Student: The target is TonB, an energy transducer from Flavobacterium, possibly just one domain of it.

Target sequence: MKNLFFLILLFSFQTVLSQDNESSVAAGEELIYNVTDIDVKAEFPGGMDKFYKYFMKNFVRPENRIPGKILLSFVIESDGSIKRVQVVKSDVDEAFENEAIRILKLSPKWIPAEKDGKKVRTLLFFPVNS

Starting nanobody: QVQLQESGGGLVQAGGSLRLSCAAAGRTPSDYVMGWFRQAPGKEREFVGTMFWYGDRAYYADSVKGRFIISRDNAKNTVYLQMNSLKPEDTAVYYCAAIDPSGSAFDQKWYWGQGTQVTVSS

Predicted complex (target, then binder):
Amino acid sequence: MKNLFFLILLFSFQTVLSQDNESSVAAGEELIYNVTDIDVKAEFPGGMDKFYKYFMKNFVRPENRIPGKILLSFVIESDGSIKRVQVVKSDVDEAFENEAIRILKLSPKWIPAEKDGKKVRTLLFFPVNS
Amino acid sequence: QVQLQESGGGLVQAGGSLRLSCAAAGRTPSDYVMGWFRQAPGKEREFVGTMFWYGDRAYYADSVKGRFIISRDNAKNTVYLQMNSLKPEDTAVYYCAAIDPSGSAFDQKWYWGQGTQVTVSS
Repeated sequence: MKNLFFLILLFSFQTVLSQDNESSVAAGEELIYNVTDIDVKAEFPGGMDKFYKYFMKNFVRPENRIPGKILLSFVIESDGSIKRVQVVKSDVDEAFENEAIRILKLSPKWIPAEKDGKKVRTLLFFPVNS
Repeated sequence: QVQLQESGGGLVQAGGSLRLSCAAAGRTPSDYVMGWFRQAPGKEREFVGTMFWYGDRAYYADSVKGRFIISRDNAKNTVYLQMNSLKPEDTAVYYCAAIDPSGSAFDQKWYWGQGTQVTVSS
């Protein structure tokens, strides 16, 4: 009974049991590439012009905003999802920052970058003017 | 036109510490993102951590989080990487990078130092 239960769960436990022992580099951590070391750039579906339109279309402008700049960083994952959204530099208010983060987190999946024919994680910096 | 020079690499025993320095010359790095990357033998260059020049925010790869600390000294135009609890897996050439964030996310200029060797022996 317990052995049959373990056999049925091996399929889902393999995703959990991919962890290595502690003496090696942390298992399962994928490298984050910079854009100068990849072969194929990540891309928003339909190209970067469509990303800028997506961003502007969905942006709810805060009342009484002051003109300024914000620099965001984020990782395009190997599955095309956006993770690790951070404000790197900002001279805008927190409401503007939070709106920019919200829109990035709601992004449709991107086409991921490639290195040596494999999909890889990449770090991007995205400037926004208010 | 930003010139970067790393220093502070060397041989260290596992569990030890090193502090790397990255001196910037030329343009003021206040407009740039500063970062640390590393390349182990036979592997691709990987992200270690970044910070912008003004502010206290730094972001780290999971493999170094809690052990490595990025800091800066604006008067010396220098960024540091304090590496604690070093492991043999941290053996790599460490590169400082400066990224001009202007323009599109894929057309940004990246400036690299020459690298400094860190070797962690067991």

Where is the site?

Tutor: It spans target strands carrying Val88 and Phe125, a stretch from Leu31 to Ala42, and helical residues including Met48 and Phe51. Numbering is sequential along each chain, not an antibody scheme. All structures and binding effects here are computed rather than measured.

Student: Does S104G make a stronger binder, a weaker one, or no difference?

Tutor: A weaker one, by prediction. Ser104 in CDR3 has no steady target contact. Glycine only grazes target Tyr52, Phe125 and Pro127, and the pose shifts, perhaps because the loop loosens.

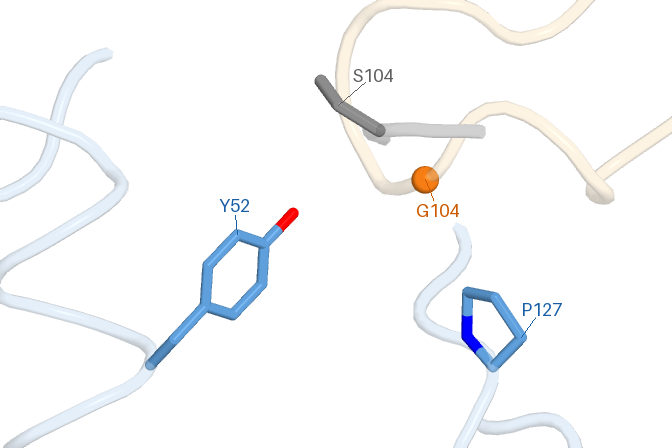
S104G near target Tyr52 and Pro127, with the old side chain gray, the new one orange and target residues blue. These views use one predicted model apiece and draw its polar contacts as dashes; only those that persist from model to model count as bonds in the text.

Student: How would you describe the impact of A105Y + F106L?

Tutor: Negligible in the predictions, so the baseline stays. In CDR3, Ala105 hardly reaches the target, whereas tyrosine lies against target Val35, Met48 and Leu124 and hydrogen-bonds to Ala42's backbone. Replacing Phe106 with leucine keeps target Lys41 and Met48 but gives up other packing. A gain and a loss may cancel.

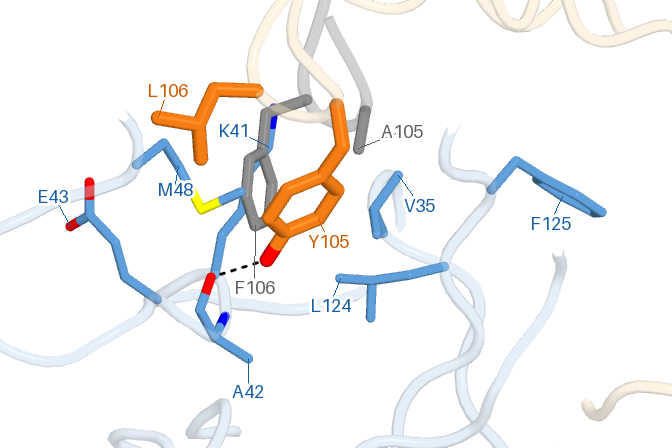
A105Y + F106L among target Val35, Lys41, Ala42, Met48 and Leu124.

Student: Is the binder improved by A105W?

Tutor: It appears not; predicted binding worsens. Tryptophan reaches hydrophobic target residues including Met48, Phe51 and Phe126, but the pose moves and binder Phe106 loses its packing with target Lys41, Ala42 and Leu124. The bulky ring may crowd its neighbor.

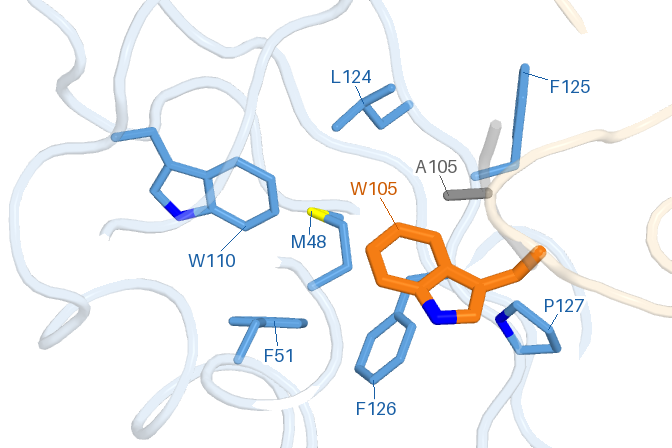
A105W among target Met48, Phe51, Leu124 and Phe126.

Student: What does D31T + V33I do to binding?

Tutor: It weakens modelled binding. In CDR1, residue 31 skims target Lys89 either way. Ile33 keeps valine's contacts with target Val88 and Phe125 and adds Leu71, while the pose changes. These contacts don't explain the decline.

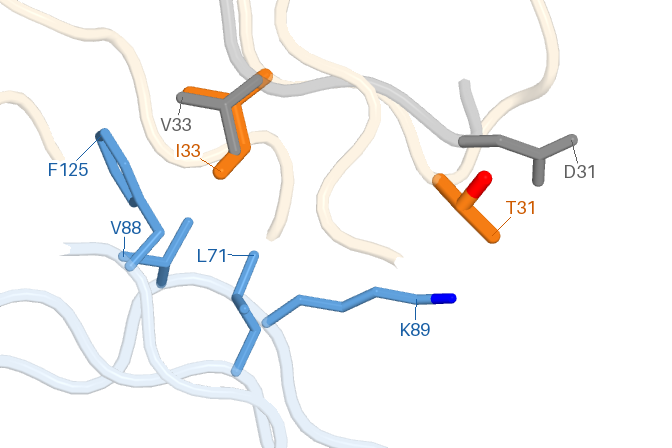
D31T + V33I near target Leu71, Val88, Lys89 and Phe125.

Student: Is Y54H + A105L expected to increase affinity?

Tutor: Yes, an increase is expected, and both edits enter the baseline. Unlike alanine, Leu105 nestles against target Phe51 and Phe126. Residue 54 in CDR2 has no steady contact before or after. Elsewhere, binder Ser30 gains a backbone hydrogen bond to target Lys89, and binder Glu44 a salt bridge to target Lys115. Leucine plausibly fills the hydrophobic patch without crowding, though neither edit is tested alone.

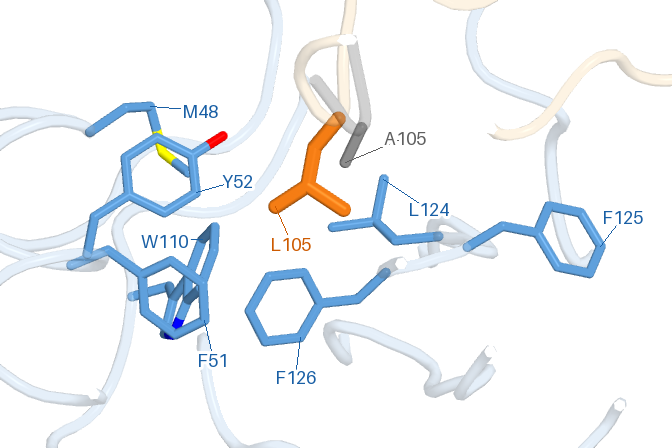
A105L among target Met48, Phe51, Tyr52 and Phe126.

Student: Where does S104G + W110Y fall: stronger, weaker or unchanged?

Tutor: Predicted weaker than the new baseline. Binder Trp110 in CDR3 covers target Asn34, Val35, Thr36 and Phe125; the smaller tyrosine keeps only Asn34 and Thr36. Binder residue 104 still just brushes target Tyr52. Either edit could contribute.

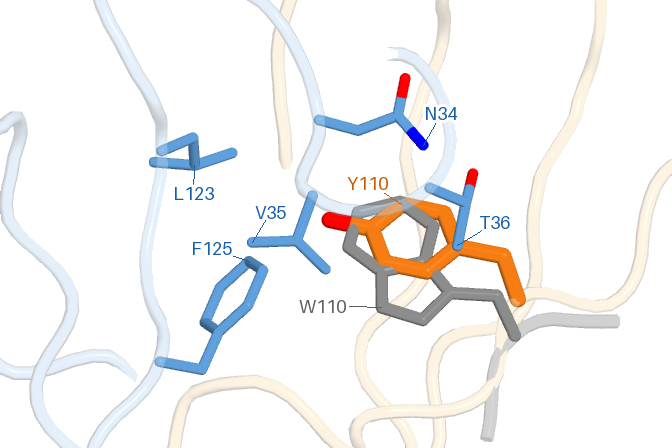
W110Y beside target Asn34, Val35, Thr36 and Phe125.

Student: What is the impact of W53T + Q108E?

Tutor: Strongly negative, the predictions suggest. Thr53 in CDR2 keeps the backbone pairing with target Val88 and adds a hydrogen bond there, but loses tryptophan's packing against target Lys89. In CDR3, Glu108 loses glutamine's hydrogen bond to the backbone of target Phe125. Both losses may matter.

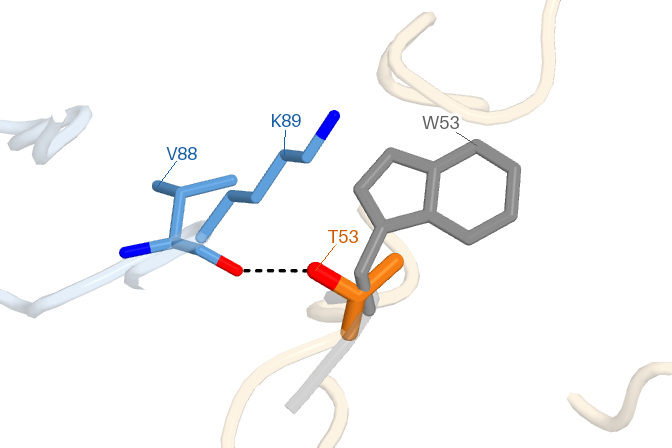
W53T beside target Val88 and Lys89.

Student: Does S104G + Q108E improve the binder?

Tutor: Apparently not; computed binding worsens. Here Glu108 retains the hydrogen bond to target Phe125, while binder residue 104 trades one faint contact for others. Binder Ser30 loses its bond to target Lys89, but the contacts give no clear cause.

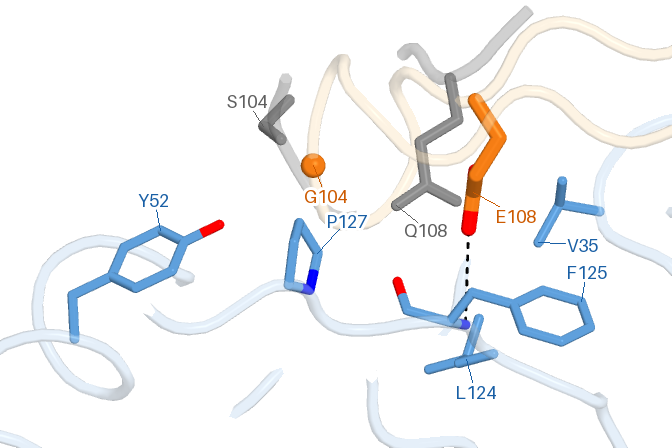
S104G + Q108E near target Val35, Tyr52, Phe125 and Pro127.

Student: What happens to binding with P101I + D107W?

Tutor: It is predicted to weaken greatly. In CDR3, Ile101 meets target Leu71 as proline does, and Trp107 rests on target Lys41, which aspartate scarcely reaches. But the pose shifts, binder Leu105 leaves target Phe51, and the salt bridge to target Lys115 breaks. Lost rigidity or added bulk may reshape the loop.

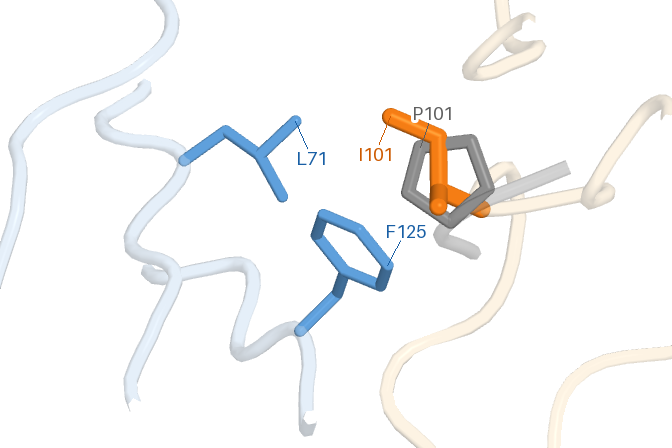
P101I beside target Leu71 and Phe125.

Student: Should we expect higher affinity from F52L?

Tutor: Yes, a rise is expected, and it joins the baseline. Phe52 in CDR2 contacts target Gln86 and Val88. Leucine keeps only Val88, while binder Ile99 gains packing against target Phe125. The smaller hydrophobic side chain may let the surfaces settle together.

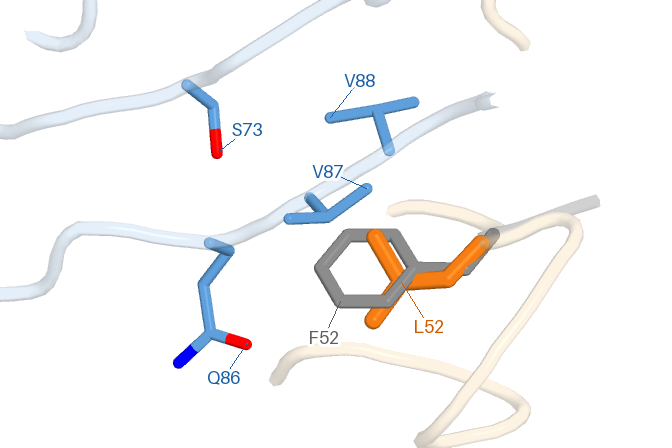
F52L near target Ser73, Gln86, Val87 and Val88.

Student: Is the Y59H + P101I variant stronger, weaker or the same?

Tutor: Much weaker, as modelled. Tyr59 in CDR2 hydrogen-bonds to target Arg84 and lies against it and Gln86; the shorter histidine keeps only Gln86. Binder Ile101 still meets target Leu71, but the pose moves and binder Trp53 loses its backbone pairing with target Val88. The two edits' effects can't be separated.

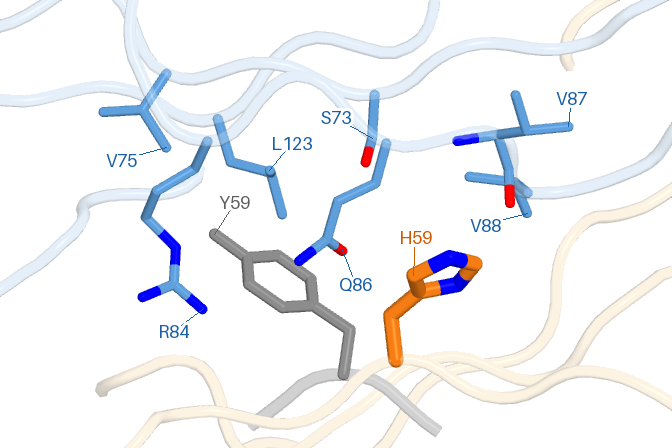
Y59H near target Arg84, Gln86 and Val88.

Student: How would you describe the effect of Q108E alone?

Tutor: Sharply negative, by prediction. Glutamate sits against target Val35 and loses the bond to target Phe125's backbone. Binder Phe47 also loses its backbone pairing with target Ile32. Glutamine's amide can donate a hydrogen bond, which a carboxylate cannot. Yet the bond survives in S104G + Q108E, so the charge itself may be unwelcome here.

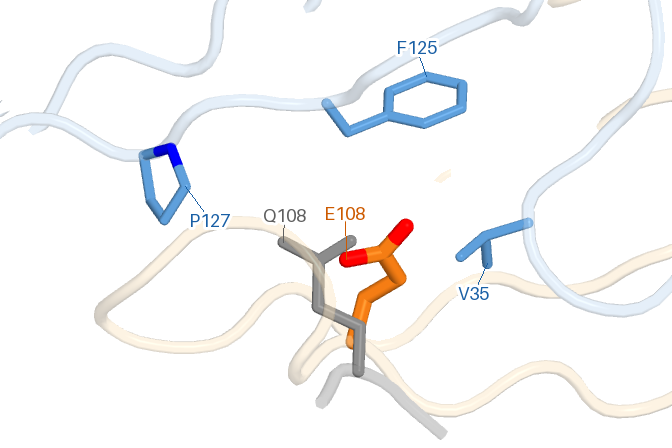
Q108E near target Val35, Phe125 and Pro127.

Student: Is the binder any better with F106L alone?

Tutor: It seems not; predicted binding declines. Binder Phe106 fits among target Val35, Lys41, Ala42, Met48 and Leu124. Leucine makes a backbone hydrogen bond to Lys41 but packs only against Met48 and Leu124, probably underfilling the pocket. That fits the idea that Tyr105 compensates in A105Y + F106L.

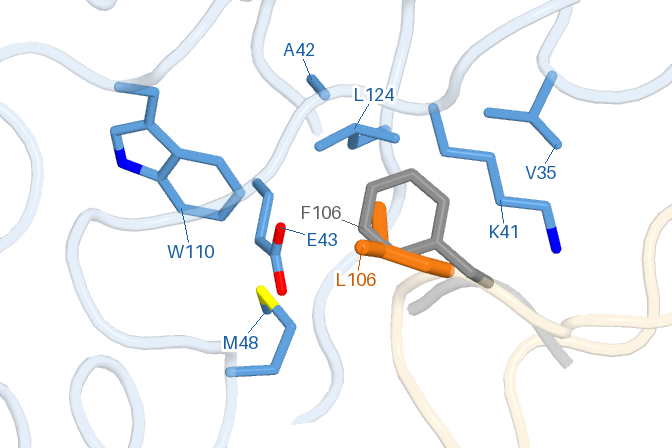
F106L among target Val35, Lys41, Ala42, Met48 and Leu124.

Student: What does S30I + L52K do?

Tutor: It greatly weakens computed binding. Ile30 in CDR1 loses serine's backbone bond to target Lys89. Binder Lys52 abandons leucine's packing on target Val88 and hydrogen-bonds to target Ser90's backbone. The framework's backbone bonds to target Ile32 and Arg84 also vanish. A charge probably suits Val88 poorly, though either edit could be responsible.

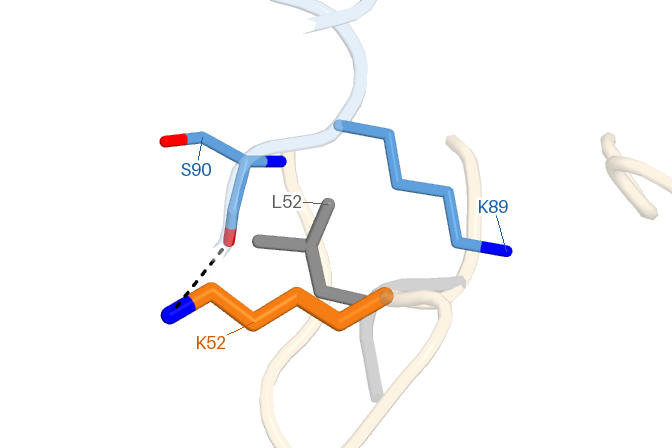
L52K near target Lys89 and Ser90, with the old binder laid onto the new pose.

Student: Is W110Y alone expected to raise affinity?

Tutor: No; a decrease is expected. Tyrosine keeps target Asn34, Val35 and Thr36 but again misses Phe125, suggesting that tryptophan's larger ring is needed to span both surfaces.

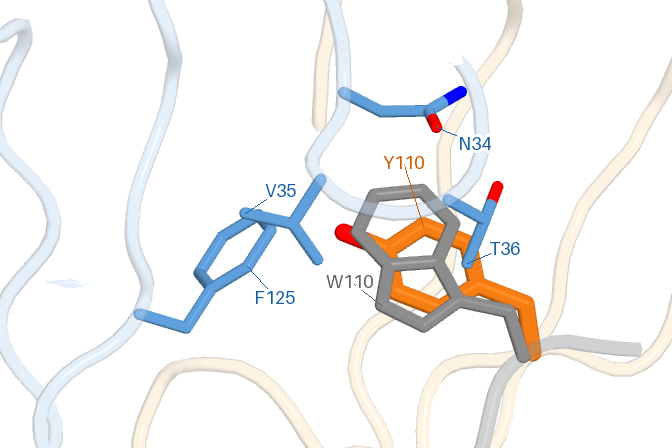
W110Y beside target Asn34, Val35, Thr36 and Phe125.

Student: Which variant is best overall?

Tutor: The one carrying F52L + Y54H + A105L. It is predicted to bind far better than the start, with moderate confidence in the modelled interface.

Final sequence: QVQLQESGGGLVQAGGSLRLSCAAAGRTPSDYVMGWFRQAPGKEREFVGTMLWHGDRAYYADSVKGRFIISRDNAKNTVYLQMNSLKPEDTAVYYCAAIDPSGSLFDQKWYWGQGTQVTVSS

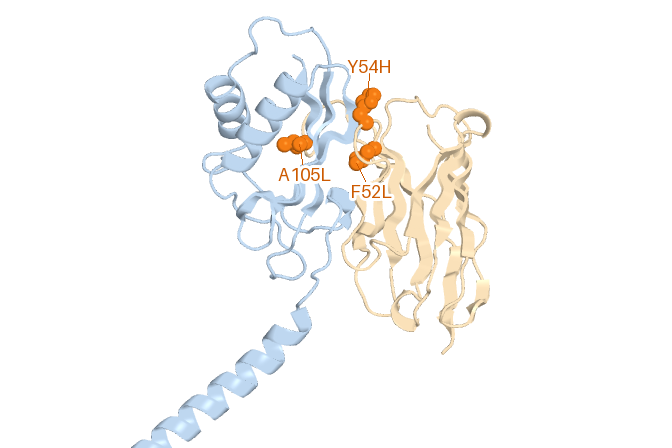
The final complex, with the target pale blue, the binder pale orange and the side chains changed by F52L + Y54H + A105L as orange spheres.

Student: What does this target want from a binder?

Tutor: The predictions favor hydrophobic side chains of fitting size: binder Leu52 on target Val88, binder Phe106 in the pocket by target Met48, and binder Trp110 spanning target Val35 and Phe125. Binder Leu105 on target Phe51 and Phe126 is favored together with binder His54, which reaches target Ser90 in the final complex.

They also favor keeping neutral Gln108 bonded to target Phe125's backbone and, on evidence from paired edits only, keeping binder Trp53, Tyr59 and Pro101. In the binder, they argue against glycine at 104, tryptophan at 105, glutamate at 108, leucine at 106, tyrosine at 110 and probably lysine at 52.